# Side-chain swaps in a minibinder for Wallemia eIF4E type 3

The target is eukaryotic translation initiation factor 4E type 3 from Wallemia.

Target sequence: MTLKLSTSWTVWGIHRPPSSKIIDYQKDLIKIAGFDSLPAFWNTYAYLKPPSTLPVVTDYQLFRSGVRPVWEDPENIKGGKWILRLRKGIVDQLWEDLLLSIIGCNMVDDINDLCGAVVSIRAAEDIISVWIRREDPDLVNSVRDSIYKSLNQSPSTLEMQFKSNSESLQDKTPQLNTPK

Starting binder: MTLEELRDAIKEVYREFKDVLTDEDLERIFLMLLEAKANPGRVNEIGREFLRLARRKVAEKERRERERQ

Folding the sequences together gives this model.
């Protein structure tokens, strides 16, 4: 129908070499591309490398434009994230399915409630997280169900854990995109 | 064919033939991906539809290059 998307999106990346310490995550973020239309989406999507080919300790982040992919952003700080911890070998297919559902507007009724999604390549596992603006139980549960549907998975085949940003502040643990 | 194979094929056609893909083509192939994702039993049918589109774009690109030479 329309070629404009319901909102603008920004794709970010960050790579943290194993020997380095990141003092300020926000300074190391790199904006890869932005898009607000299907043609622009294709010109980004067709050229993104599969996450599994990225160096260990690398993230891609897809967030609504204007929302930074850090928990301190005003859009993120009162919300939380659904976390999927994945054995090696399956992240690419799941990430692709999630991207298509996000851009196809199959995740939430109000697009503003979806902040973004992150894929993180780590040594022993890969992690996908879906960030939402609010932690209302109805929204949290609706997003969980949408993730399972988007990935053709169920609780018996894929475990997910919700982490509230309010609870993470009480832990005094830095919680940018993923634990180390 | 699998959904992953269809996605890879579509990305390859985009990268090689984006100069002859119309905005309507881009919308159509996105919808093909969404449909194939929602209905795994239809992936082969959707793949054949995609290949017919891709063949038309190969022919269009070859025609344009002959006319420019």
């Amino acid at each position: 129908m329309t070629l404009k998307l319901s909102t603008s999106w920004t794709v970010w990346g960050i790579h943290r070499p194993p020997s380095s310490k990141i003092i300020d995550y926000q300074k190391d973020l790199i904006k890869i591309a932005g898009f607000d239309s299907l043609p622009a989406f294709w010109n980004t999507y067709a050229y993104l490398k599969p996450p599994s080919t990225l160096p260990v300790v690398t993230d891609y982040q897809l967030f609504r434009s204007g929302v930074r992919p850090v928990w301190e952003d005003p859009e993120n700080i009162k919300g939380g994230k659904w976390i999927l911890r994945l054995r090696k070998g399956i992240v690419d297919q799941l990430w692709e399915d999630l991207l298509l559902s996000i851009i196809g507007c199959n995740m939430v009724d109000d697009i503003n409630d979806l902040c973004g999604a992150v894929v993180s390549i780590r040594a022993a596992e890969d992690i996908i997280s879906v960030w939402i603006r609010r932690e209302d139980p109805d929204l949290v549960n609706s997003v969980r169900d949408s993730i399972y549907k988007s990935l053709n998975q169920s609780p018996s085949t894929l475990e997910m854990q919700f982490k509230s940003n309010s609870e993470s502040l009480q832990d005094k643990t830095p919680q940018l995109n993923t634990p180390k | 064919m699998t959904l992953e194979e269809l996605r890879d094929a579509i990305k390859e056609v985009y990268r090689e033939f984006k100069d002859v893909l119309t905005d309507e083509d881009l919308e159509r192939i996105f919808l093909m991906l969404l449909e194939a994702k929602a209905n795994p039993g239809r992936v082969n049918e959707i793949g054949r539809e995609f290949l017919r589109l891709a063949r038309r774009k190969v022919a269009e690109k070859e025609r344009r290059e002959r006319e420019r030479q």

All structures and binding effects here are computed rather than measured, and they may be mistaken.

## Step 1: I29L

Problem: Is I29L, in the binder's second helix, a gain or a loss for binding?

Solution: A predicted gain, so this variant replaces the starting binder as the reference, the best design so far. Both isoleucine and leucine lie against target W42, and binder L33 now also reaches target Y45. Leucine branches farther from the backbone and suits helices better, which may help this hydrophobic cluster settle.

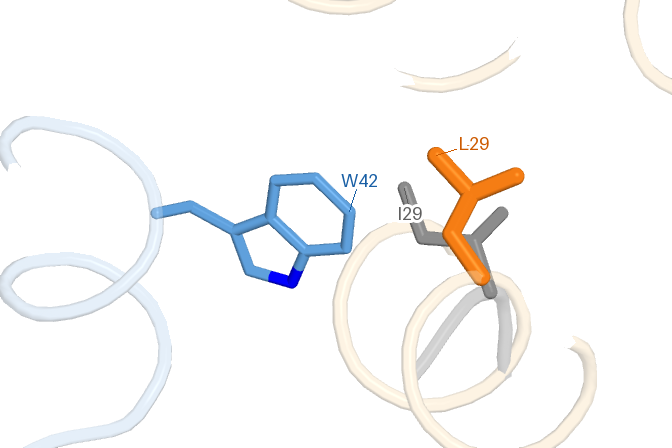
I29L beside target W42, with the old side chain in gray, the new one in orange and the target in blue. These views use one predicted model apiece and draw its polar contacts as dashes; some don't hold up in repeat predictions, and the text doesn't count them.

## Step 2: R15E

Problem: Is binding better after R15E, in the first helix, or not?

Solution: It is predicted to be far worse, and R15 stays. The arginine hydrogen-bonds to the backbone of target A46 and rests against target Y47. Glutamate is shorter and cannot donate that bond, a plausible cause, though its own placement is too uncertain to interpret.

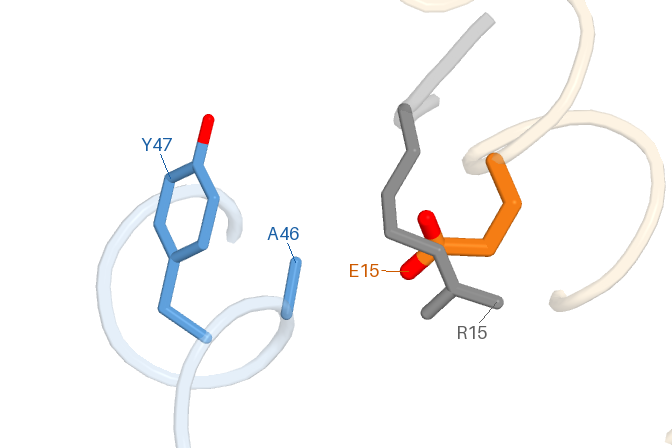
R15E with target A46 and Y47.

## Step 3: Y14F

Problem: What happens to affinity when Y14F is introduced into the first helix?

Solution: Predicted affinity falls, so the swap is dropped. Phenylalanine keeps tyrosine's contacts with target W42, N43, A46 and Y47 but loses the hydrogen bond to N43. The ring alone fills the site, so the hydroxyl appears to be what tyrosine adds.

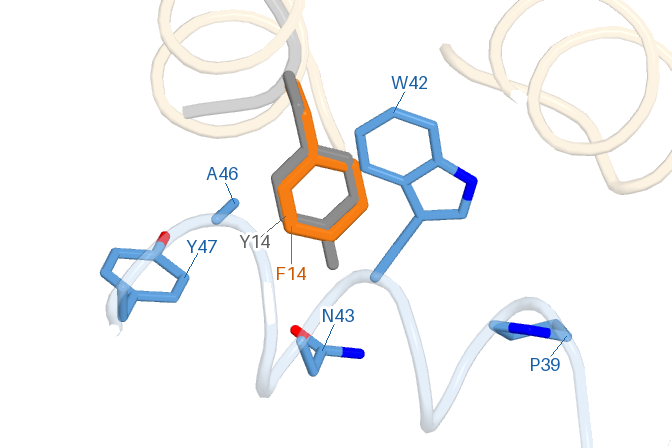
Y14F among target P39, W42, N43, A46 and Y47.

## Step 4: K11R

Problem: Which label fits K11R, in the first helix: beneficial, detrimental or neutral?

Solution: Strongly detrimental, by prediction, and K11 stays. Like lysine, arginine touches target Y45 and A46 and forms a salt bridge with target E96. It even adds a hydrogen bond to Y45. Elsewhere, binder K37 gains contact with target S150, while binder F30 leaves target L100. These shifts do not explain so large a drop.

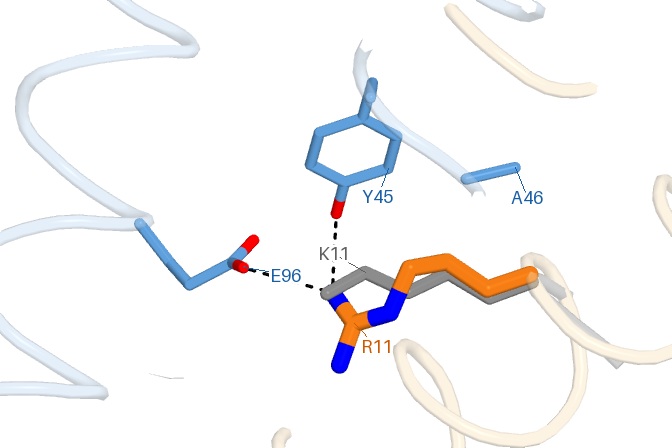
K11R with target Y45, A46 and E96.

## Step 5: L34K

Problem: How should L34K, in the second helix, rank against the reference?

Solution: Far below it in predicted binding, so the swap is discarded. Leucine sits against target L100, whereas lysine only grazes target G104 and N106. Binder K37 also loses its hydrogen bond to target S101. A charged side chain is probably a poor cover for this hydrophobic spot.

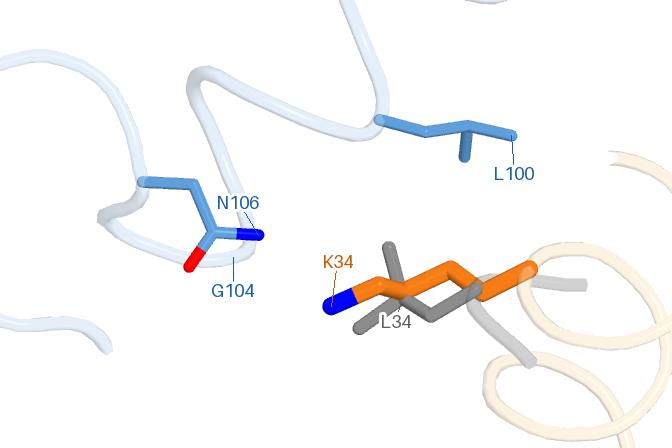
L34K near target L100, G104 and N106.

## Step 6: L34A

Problem: What binding outcome is expected from L34A, at the same position?

Solution: Likely impaired relative to the reference, which keeps L34. Alanine makes no lasting contact with the target, and binder L33 loses touch with target Y45. Both replacements give up target L100, suggesting that the position needs a nonpolar side chain long enough to reach it. Lysine's charge may account for its heavier penalty.

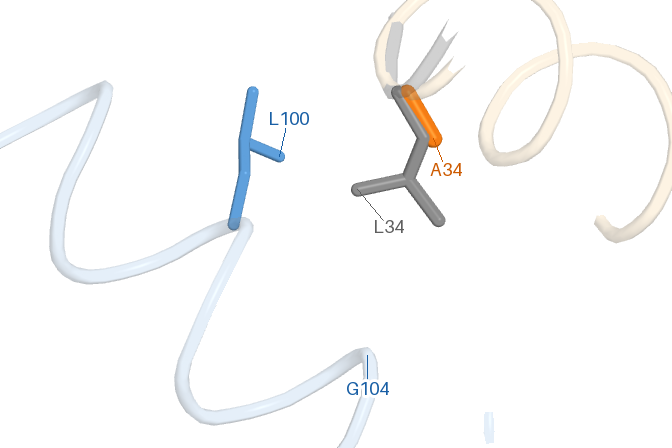
L34A near target L100 and G104.

## Step 7: R15F

Problem: Would you call R15F, in the first helix, a gain or a loss?

Solution: A large predicted loss, and R15 again stays. The modelled pose is unreliable, so no contacts can be assigned to phenylalanine. A ring might seem suited to target Y47, but like glutamate it cannot donate a hydrogen bond to the backbone of target A46. Both results suggest that arginine's long reach and donor groups matter.

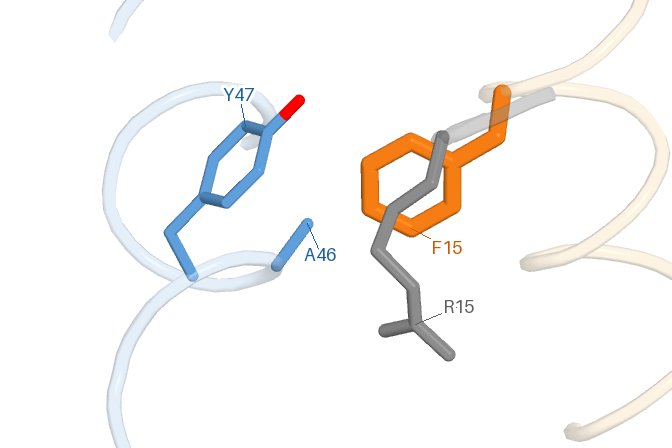
R15F with target A46 and Y47.

## Step 8: F17Y

Problem: Does F17Y, in the first helix, make binding better or not?

Solution: Better, the prediction says, and Y17 joins L29 in the reference. Neither ring is in steady contact with the target, but neighboring binder K18 gains a hydrogen bond to target N43. The benefit may be indirect, with the added hydroxyl influencing how the end of the helix and the following loop sit.

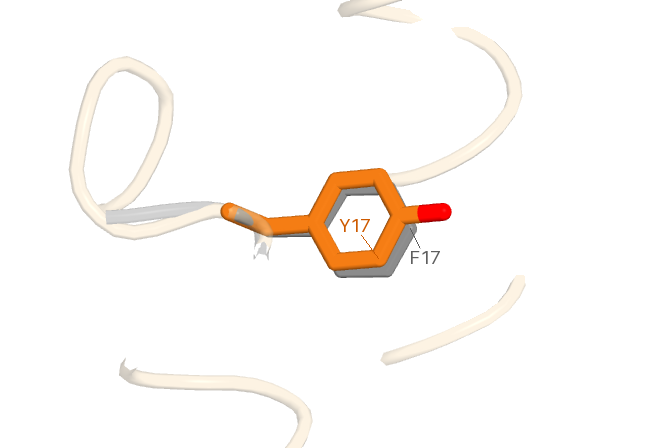
F17Y, with no target residue close enough to be drawn.

## Step 9: L33I

Problem: How does affinity respond to L33I, in the second helix?

Solution: Predicted affinity holds about steady, so L33 is retained. Isoleucine keeps leucine's contacts with target W42 and L100 but misses Y45. Small changes elsewhere may offset each other: binder R7 gains a salt bridge to target E96, for example, while binder K18 loses its bond to target N43. An aliphatic side chain of the same size seems to be tolerated.

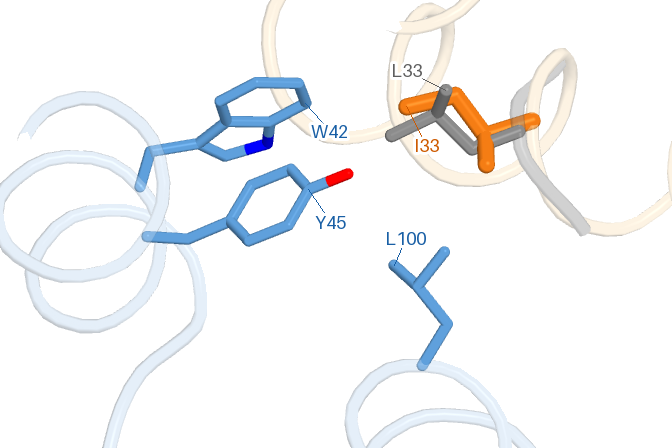
L33I with target W42, Y45 and L100.

## Step 10: E4M

Problem: Is E4M, early in the first helix, beneficial, detrimental or neutral?

Solution: Beneficial, as modelled, and M4 enters the reference alongside Y17 and L29. Glutamate has no stable target partner, whereas methionine lies along target D92 and Q93. Binder L34 also reaches target G104, and the backbone of binder K37 hydrogen-bonds to target N152. With target D92, E96 and D97 making this region acidic, the swap probably removes repulsion as well as adding contact.

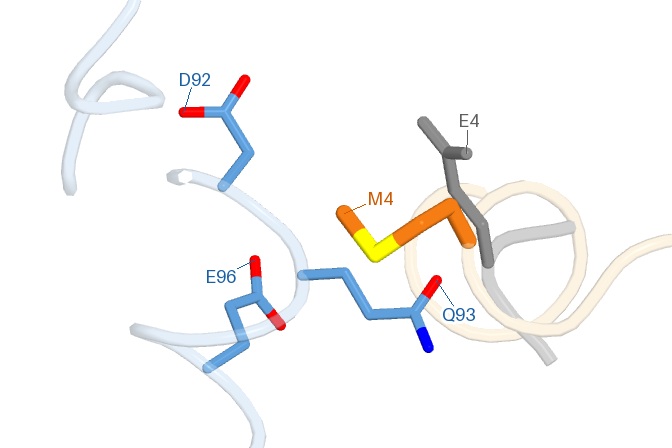
E4M with target D92, Q93 and E96.

## Step 11: E27L

Problem: Where should E27L, in the second helix, rank against the reference?

Solution: About level in predicted binding, so E27 remains. Both side chains touch target L3 and L38. Binder K37 picks up target L100, while binder L34 lets go of target G104. Glutamate's carbon stem may already supply the nonpolar contact this spot can use.

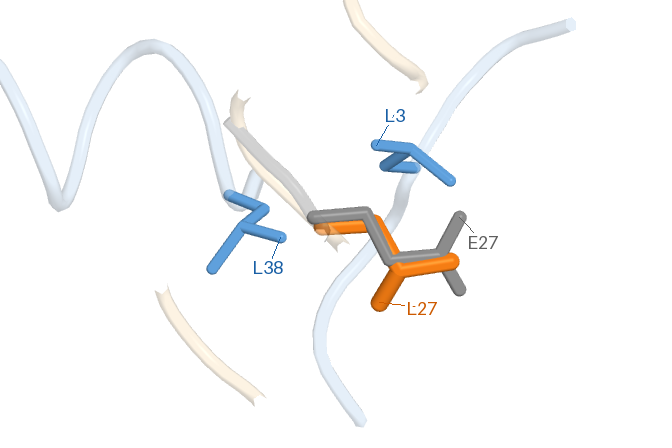
E27L with target L3 and L38.

## Step 12: V13F

Problem: What outcome should we expect from V13F, in the first helix?

Solution: Binding is likely comparable to the reference, which is unchanged. Neither valine nor phenylalanine consistently touches the target, although binder F30 gains contact with target M1. The extra bulk seems to fit without offering the target much.

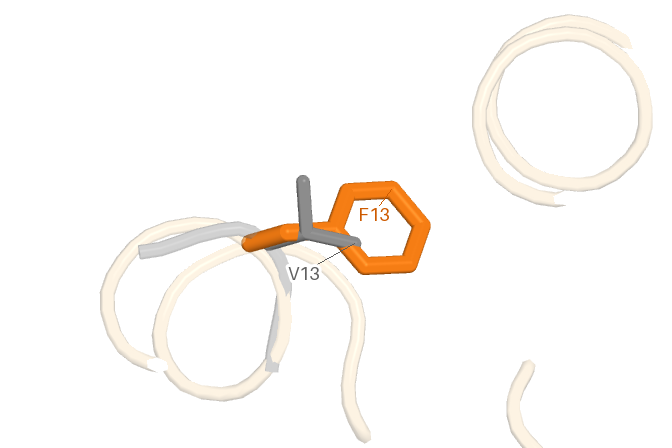
V13F, with no target residue near enough to appear.

## Step 13: K37R

Problem: In your view, is K37R, in the second helix, a gain or a loss?

Solution: Seemingly neither: the prediction is a wash, and K37 stays. Arginine preserves lysine's contact with target D97 and its hydrogen bonds to target S101, S150 and N152. It also leans on S150 and bonds to the backbone of target K149, but binder Y14 loses its bond to the backbone of target N43. Either long, positive side chain appears to suit this polar site.

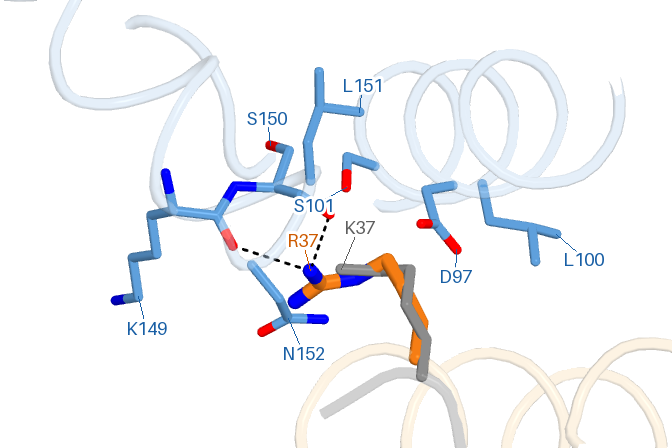
K37R with target D97, S101, K149, S150 and N152.

## Step 14: L29K

Problem: Is binding better after L29K, in the second helix, or not?

Solution: It is expected to be far worse, so L29 is kept. Leucine rests against target W42, while the lysine variant yields no dependable pose. Since isoleucine and leucine both make that contact, the likely difficulty is putting a charge into a hydrophobic cluster.

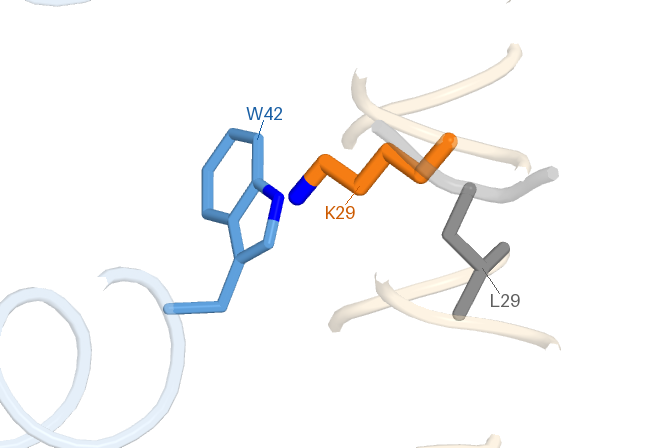
L29K beside target W42.

## Step 15: L33F

Problem: What happens to affinity when L33F is introduced into the second helix?

Solution: Predicted affinity falls sharply, and the swap is dropped. Phenylalanine touches target W42 and L100 but loses Y45. Isoleucine loses Y45 too at no apparent cost, so bulk is the likelier cause. Binder M4, F30 and L34 lose contact with target D92, G104 and L100 respectively, as though the ring wedges the surfaces apart.

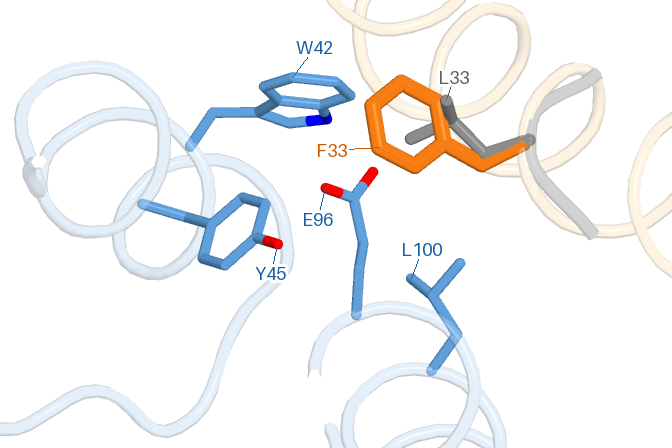
L33F with target W42, Y45, E96 and L100.

## The resulting design

The best design carries E4M, F17Y and I29L. It is predicted to bind far better than the starting binder, and its interface is modelled with confidence.

Final binder: MTLMELRDAIKEVYREYKDVLTDEDLERLFLMLLEAKANPGRVNEIGREFLRLARRKVAEKERRERERQ

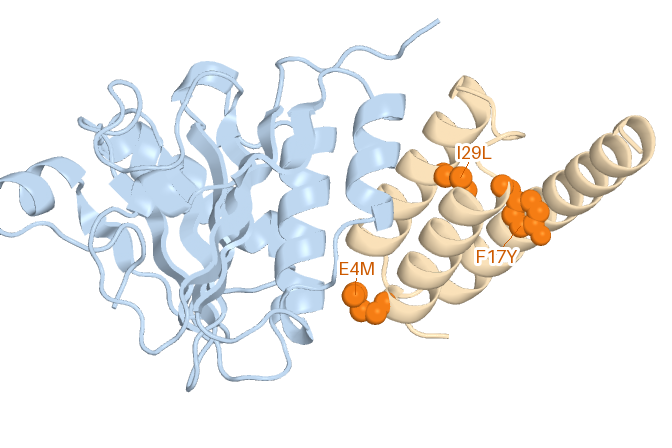
The final complex, with the target in pale blue, the binder in pale orange and the side chains that differ from the start as orange spheres.

## What this target wants

The predictions favor a hydrophobic center around target W42 and L100, with leucine at binder positions 29 and 34 and leucine or isoleucine at 33. Binder I10, L26 and F30 also line this region, though no step tests them.

Around that center, they favor specific polar partners: binder Y14 with its hydroxyl for target N43, R15 for the backbone of target A46, and K11 for target E96. Either lysine or arginine serves at binder position 37, near target D97 and S101. Uncharged methionine is preferred over glutamate at binder position 4, beside target D92 and Q93, and tyrosine at 17 seems to help indirectly. Positions 13 and 27 tolerate the swaps tried.

The predictions argue against lysine at 29 or 34, a small side chain at 34, a bulky ring at 33, and glutamate or phenylalanine at 15. Even the conservative-looking Y14F and K11R are best avoided.